# A minibinder against a NadR/Ttd14 AAA domain

The surface we are looking at centres on a helix rich in alanine and other nonpolar residues, with charged side chains toward either end and a strand and loops alongside. It belongs to a NadR/Ttd14 AAA domain-containing protein from Pseudonocardiaceae, and a helical minibinder of 74 residues covers it.

Here is the target, possibly one domain of the full protein: MKIALPSHRGTLVAVAGATSPAKTEIVDALAKHLGPATLTIGTRSHPDPESSIDALAKVDGRAAEDAITIVRMAESAAVRASNLVITARPVLDELARYRAARKIRHEYVQHHVMRRVEDTVAWEAADYDFVVWSRSPFPSPGVRAFEAALSEVLKDLCVPYHSLCPPLINETVERLVASIAR

And here is the starting binder: MSDDEKALEEVKEKIEEVADYLDLLIDLKEAARVQAKQVGDPELKEEFEELEELLEELVERQERKERRRGGGRR

A model of the two together, with the target as the first chain:
């Protein structure tokens, strides 16, 4: 189910990437430089499926659609609550998890659920005002599979993005923040 | 039905659909919490806060259930 963002809303910054210390570090650095009014959503300590190949392999189309809906609910509320929102769990990540899962399971035949998830994410990700790809410096096999799929998602959907990977250089973060704050 | 009332019903619907998925329950709790921050109507705000409390309990229950099945890994 597609959820539209309100037409009068705050800026939405997506930080895509595996749930990892690298993403947490990047989200925290962006929020610090953007200021105390920034609302951050999608951070959590509980592992995501890419924490292991076995967990990632279990992501099916229903789980992907539920995750996308719930993430979008939070985004819709957040952009009404604040003029500047960072989401650490963009819908791009959910499509990437599903693609990675299907590859691990050797499911290459396109079917209507996969098409629907792709169409939904393409439509919803167009609302991201700014996209940062947080890369993991030392990816586990599950994170590696996820990041390969995320790279393909960004390419296939023609998503403009900036890439960051720890260790973070302060000047690089400041320049990116200046672009977002404009 | 207002956009906020529709969002409330959507959260309620999702609780039953994702009850067995710990990661989705955690995300849904966050959605309820953020909705409570932005809603102006005090009755709707209270309803979102009650849903967040329910979801916290469901998360805790699901965490206990998965520890029993998973052999003790945190």
């Amino acid at each position: 189910m597609k959820i539209a963002l309100p037409s009068h809303r705050g800026t939405l910054v997506a930080v895509a990437g595996a749930t990892s210390p690298a993403k947490t570090e990047i989200v925290d650095a962006l929020a610090k430089h953007l200021g105390p009014a920034t609302l951050t959503i999608g951070t959590r300590s509980h592992p995501d499926p890419e924490s292991s190949i076995d967990a990632l392999a279990k992501v099916d189309g229903r789980a992907a659609e539920d995750a996308i809906t719930i993430v979008r609910m939070a985004e819709s509320a957040a952009v009404r609550a604040s003029n500047l929102v960072i989401t650490a769990r963009p819908v791009l990540d959910e499509l990437a998890r599903y693609r990675a899962a299907r590859k691990i399971r050797h499911e290459y035949v396109q079917h209507h659920v996969m098409r629907r998830v792709e169409d939904t994410v393409a439509w919803e990700a167009a609302d991201y005002d700014f996209v940062v790809w947080s890369r993991s410096p030392f990816p586990s096999p599950g994170v590696r599979a996820f990041e390969a799929a995320l790279s393909e998602v960004l390419k296939d959907l023609c998503v403009p993005y900036h890439s960051l990977c720890p260790p973070l250089i302060n000047e690089t973060v400041e320049r990116l923040v200046a672009s977002i704050a404009r | 039905m207002s956009d906020d009332e529709k969002a409330l019903e959507e959260v309620k619907e999702k609780i039953e659909e994702v009850a067995d998925y710990l990661d989705l329950l955690i995300d849904l709790k966050e959605a309820a919490r953020v909705q409570a921050k932005q809603v102006g109507d005090p009755e709707l705000k209270e309803e979102f806060e009650e849903l967040e409390e329910l979801l916290e309990e469901l998360v805790e229950r699901q965490e206990r259930k998965e520890r029993r099945r998973g052999g003790g890994r945190r």

All the structures and binding effects we discuss are computed, and none is measured. Each variant makes one change to the parent sequence, meaning the best design so far.

## E to L at position 10

We begin in the binder's first helix, where E10 only grazes the target's M1, I3 and M73. Predicted affinity with leucine here is improved. L10 rests against the target's M1, T69 and M73, and this largely nonpolar patch probably suits a hydrocarbon better than a carboxylate.

Elsewhere, binder L24 loses contact with target I70, while binder D27 settles against target R89 and nears the like charge of E94. This variant becomes the parent sequence.

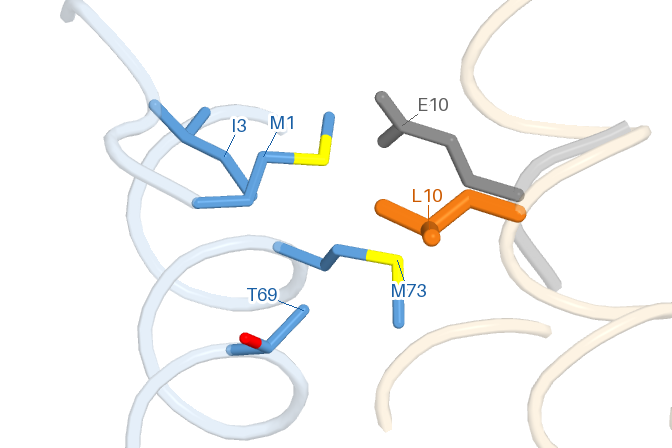
E to L at position 10, with the old side chain gray, the new one orange, and target M1, I3, T69 and M73 blue. Throughout, dashed lines are the polar contacts of just the one model drawn; a bond that most other predictions lack is treated as absent in the text.

## V to I at position 11

Next door, V11 leans on the target's M73. With isoleucine in place, modelled binding is about the same as for the parent sequence. I11 meets the same methionine, so the extra carbon seems to add little, and we keep valine.

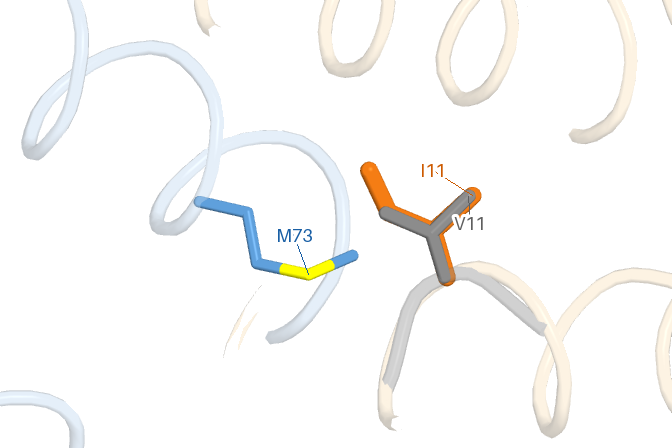
V to I at position 11, beside target M73.

## D to M at position 27

In the second helix, we put methionine in place of D27, which forms salt bridges with the target's R44 and R89 and lies near its E94. So, this variant versus the parent sequence: the variant is predicted to bind far more weakly.

No reliable bound arrangement emerges, so we have no new contacts to read. The likely cost is the loss of a negative charge between the arginines, which would outweigh any relief from repulsion by E94. D27 stays.

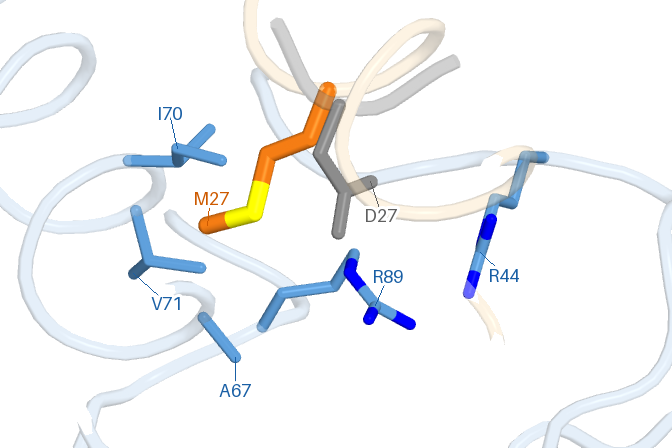
D to M at position 27, overlaid on the parent's pose, with target R44, A67, I70, V71 and R89.

## Q to K at position 38

Further along that helix, Q38 lies against the target's A77, R80 and A81 and hydrogen-bonds to R80. The computed effect of lysine here is strongly unfavorable for binding. This variant cannot be placed on the target with confidence either. Lysine cannot accept a hydrogen bond as glutamine can, and its charge plausibly repels R80. We keep glutamine.

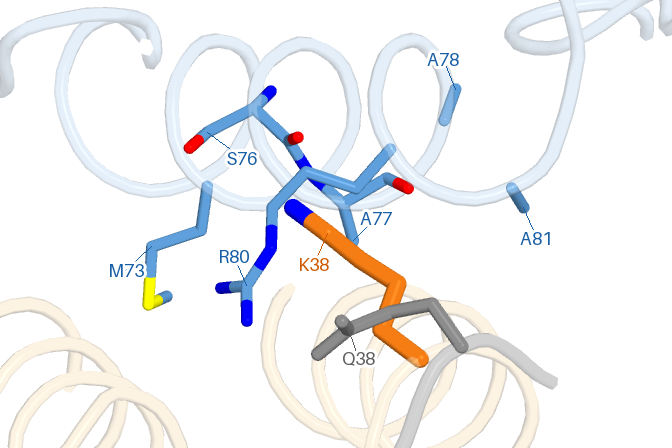
Q to K at position 38, overlaid on the parent's pose, with target M73, S76, A77, A78, R80 and A81.

## Q to M at position 38

Now methionine replaces that same glutamine, the hydrogen-bond partner of target R80. For this binder, predicted association is heavily disfavored relative to the parent sequence. M38 touches the target's L39 and A81 but gives up A77 and R80, and binder E30 no longer rests on target I41.

Methionine is neutral, so repulsion cannot explain both results at this position. What both variants lack is the amide, which suggests that its hydrogen bond matters. Q38 stays.

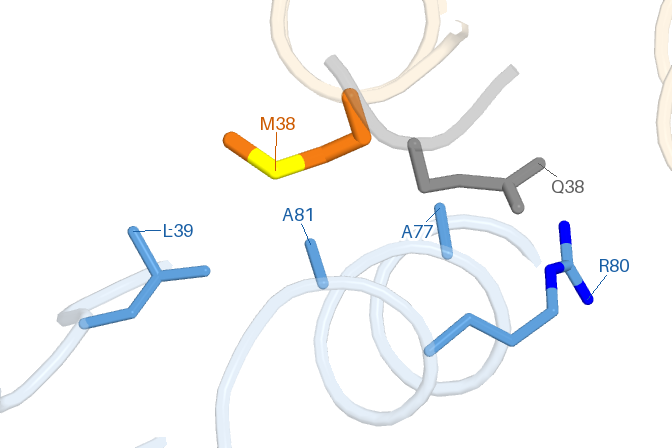
Q to M at position 38, with target L39, A77, R80 and A81.

## Y to N at position 21

Y21 sits in the loop between the binder's first two helices and has no lasting contact with the target. Once asparagine is in the sequence, expected affinity is higher. N21 merely brushes the target's A63, which hardly explains the gain. Asparagine often suits turns, so it may help the loop's shape, but that is conjecture. The parent sequence now carries L10 and N21.

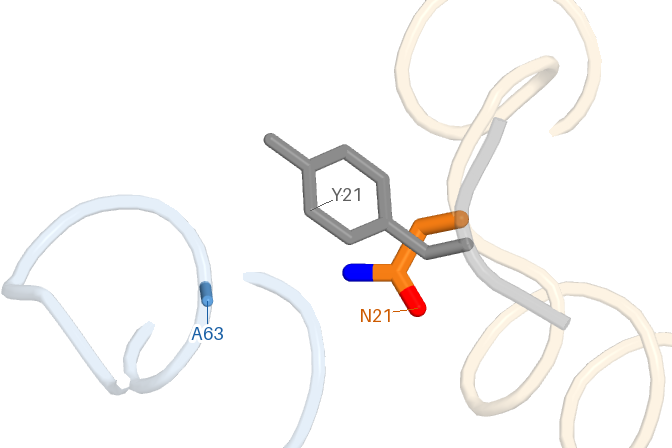
Y to N at position 21, near target A63.

## R to E at position 61

In the third helix, we reverse the charge of R61, which has no regular partner on the target. Predicted affinity is essentially unaltered. E61 finds no partner either, probably because it lies too far from the interface, and we keep arginine.

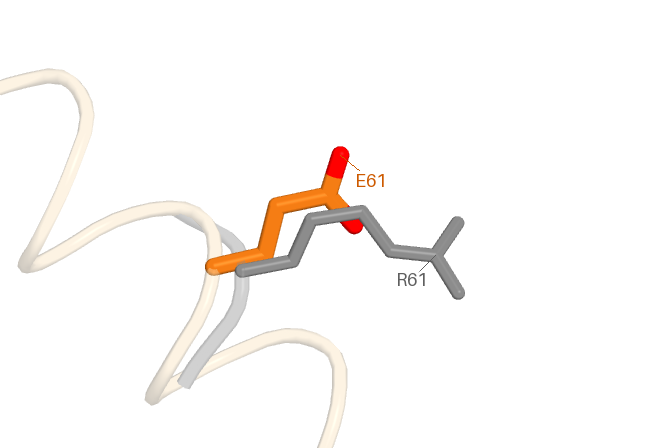
R to E at position 61, with no target residue close enough to draw.

## Q to N at position 35

Back in the second helix, Q35 rests on the target's A77. With the shorter asparagine in place, computed binding roughly matches that of the parent sequence. N35 still reaches A77, although binder D23 stops packing against target R44. Either amide seems to serve, and Q35 remains.

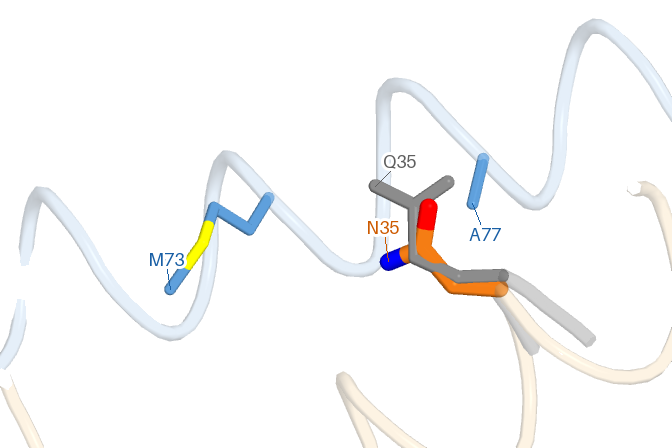
Q to N at position 35, with target M73 and A77.

## L to E at position 54

L54, in the third helix, makes no sustained contact with the target, and here it becomes a charged glutamate. Set this variant against the parent sequence, and they are predicted to bind about equally. E54 also stays clear of the target, which is presumably why. We keep leucine.

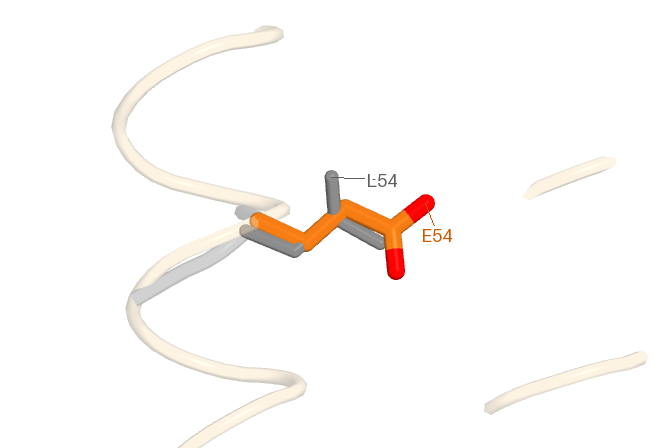
L to E at position 54, with no target residue near enough to show.

## D to E at position 3

Near the start of the first helix, D3 has no stable hold on the target. The modelled effect of lengthening it to glutamate is neutral for binding. E3 just reaches the target's R80, apparently too lightly to matter, so the change is not carried forward.

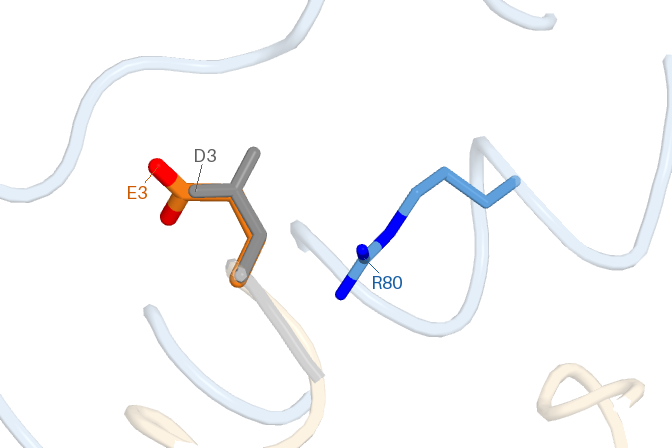
D to E at position 3, near target R80.

## A to K at position 19

A19 is a loop residue without a consistent target contact. For the binder carrying lysine here, predicted association is on par with the parent sequence. The long, positive side chain picks up no lasting partner and may simply face solvent. Alanine stays.

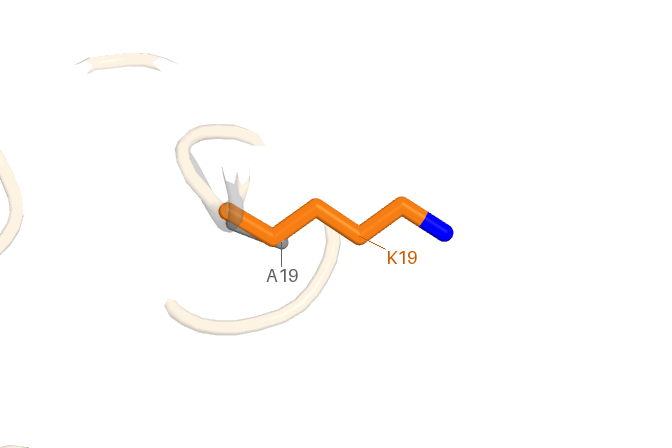
A to K at position 19, with no target residue within drawing range.

## D to H at position 4

In the first helix, D4 forms a salt bridge with the target's R80. Once histidine takes its place, affinity is expected to be lower. H4 lies against R80, but this mostly neutral ring makes no salt bridge. The binder's D3 pairs with R80 instead, seemingly without making up the loss, which suggests that the placement of the charge matters. We keep D4.

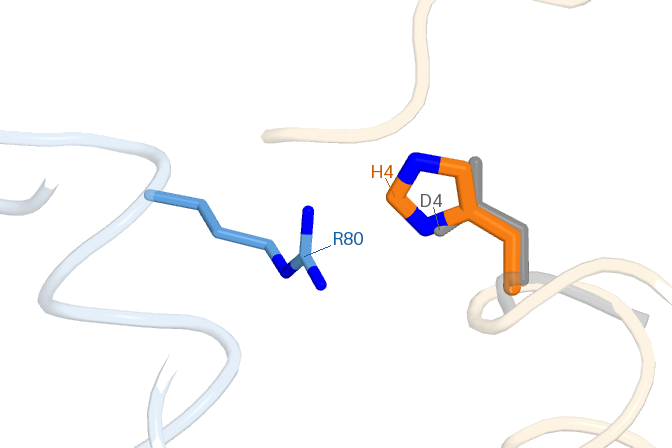
D to H at position 4, beside target R80.

## V to I at position 11, alongside N21

We return to isoleucine at position 11, now with N21 in the parent sequence, where V11 still contacts target M73. Predicted affinity is effectively unaltered. I11 keeps that contact, while binder L10 loses touch with target T69. The added bulk again seems to buy nothing, and valine stays.

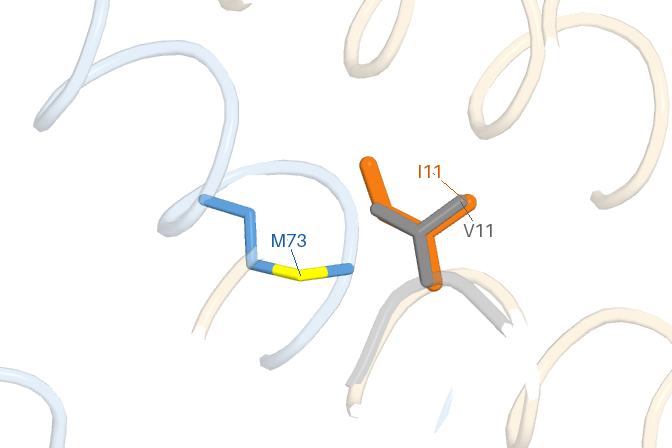
V to I at position 11, with target M73.

## I to Y at position 26

I26, in the second helix, sits against the target's loop residue H46. With tyrosine in place, modelled binding is much the same as for the parent sequence. Y26 contacts the target's R44 as well as H46, so there appears to be room for a ring but no reward for it. We retain isoleucine.

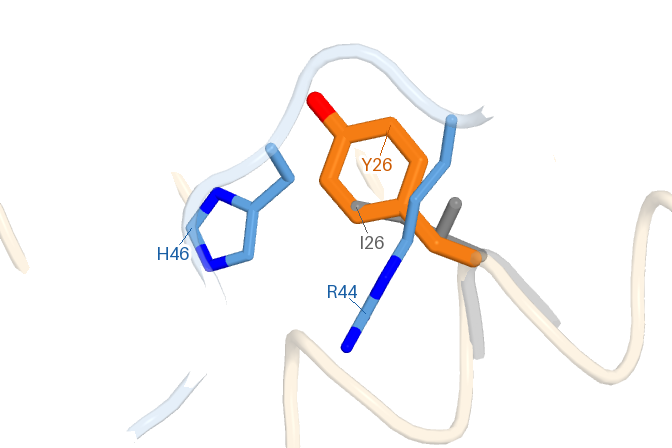
I to Y at position 26, with target R44 and H46.

## V to A at position 11

This time V11, the neighbour of target M73, shrinks to alanine. How does the variant compare with the parent sequence? They are predicted to bind about equally.

A11 only skims M73. Elsewhere, binder V18 gains contact with target I70, binder D27 settles against target R44 and away from E94, and binder D23 loses a backbone hydrogen bond with R44. Since alanine, valine and isoleucine fare alike, size within this range seems unimportant. V11 stays.

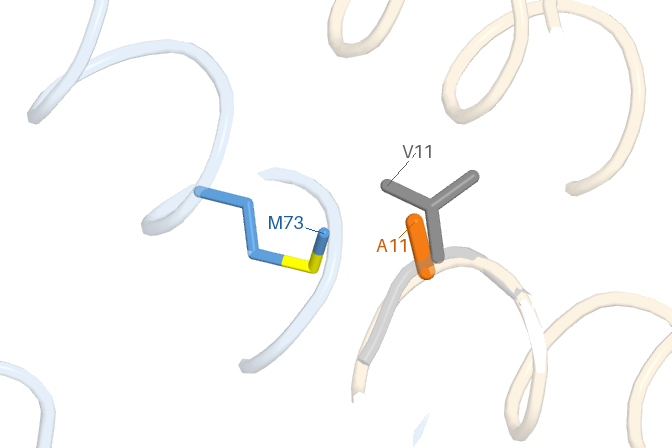
V to A at position 11, near target M73.

## L to S at position 22

At the start of the second helix, L22 touches the target's H46. The computed effect of a small, polar serine here is neutral for binding. S22 has no persistent target contact, while binder V18 picks up target I70. The leucine's contact may be dispensable, or its loss may be offset. We keep L22.

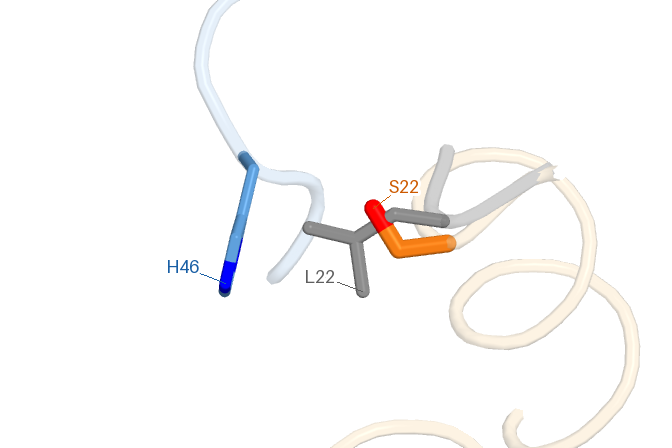
L to S at position 22, with target H46.

## K to R at position 37

K37, in the second helix, makes only glancing contact with the target's L39. Once arginine is in the sequence, predicted affinity is practically unchanged. R37 preserves the charge and holds no target residue, consistent with a peripheral position. Lysine stays.

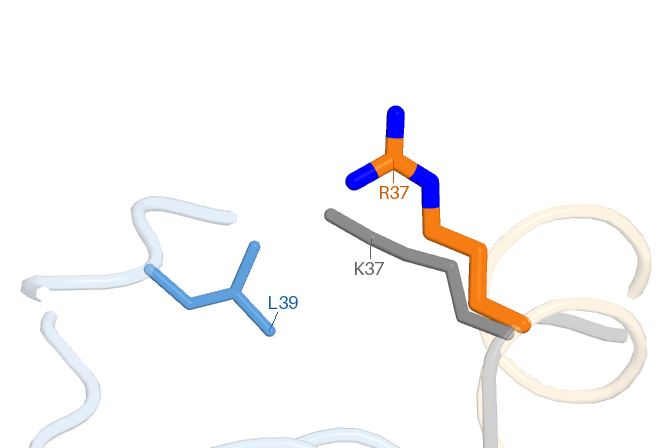
K to R at position 37, with target L39.

## What this target wants from a binder

The best design combines E to L at position 10 with Y to N at position 21. It is predicted to bind far better than the starting binder, and its interface is modelled with confidence.

Here is its sequence: MSDDEKALELVKEKIEEVADNLDLLIDLKEAARVQAKQVGDPELKEEFEELEELLEELVERQERKERRRGGGRR

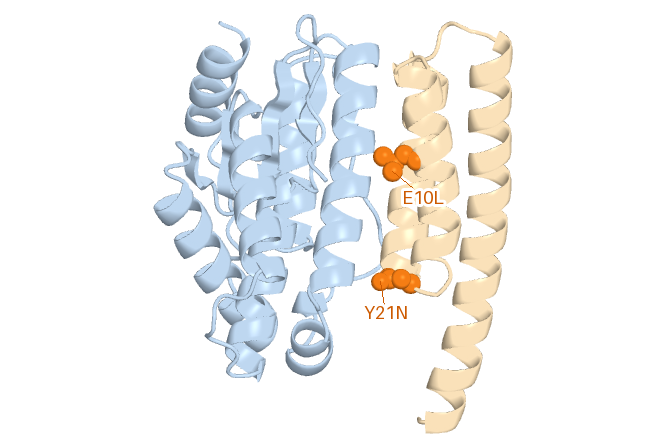
The whole final complex, with the target pale blue, the binder pale orange, and the changed side chains L10 and N21 as orange spheres.

The predictions favor a nonpolar face along the target's helix, including leucine over glutamate at binder position 10, against target M1, T69 and M73. The binder's L24, L28, A31 and V34 cover the target's A67, I70, A74, A77 and A78. Binder K14 pairs with target D66, and binder E30 hydrogen-bonds to the backbone of target G42. Of these positions, only 10 is tested by a variant.

Around that face, the predictions favor specific polar partners for the target's arginines: aspartate at position 27 for R44 and R89, and both aspartate at 4 and glutamine at 38 for R80. They also prefer asparagine to tyrosine at loop position 21, for reasons the contacts leave open.

The changes tried at binder positions 3, 11, 19, 22, 26, 35, 37, 54 and 61 make little predicted difference. What the predictions warn against is taking away those arginines' partners, whether with histidine at 4 or, most of all, with methionine at 27 or lysine or methionine at 38.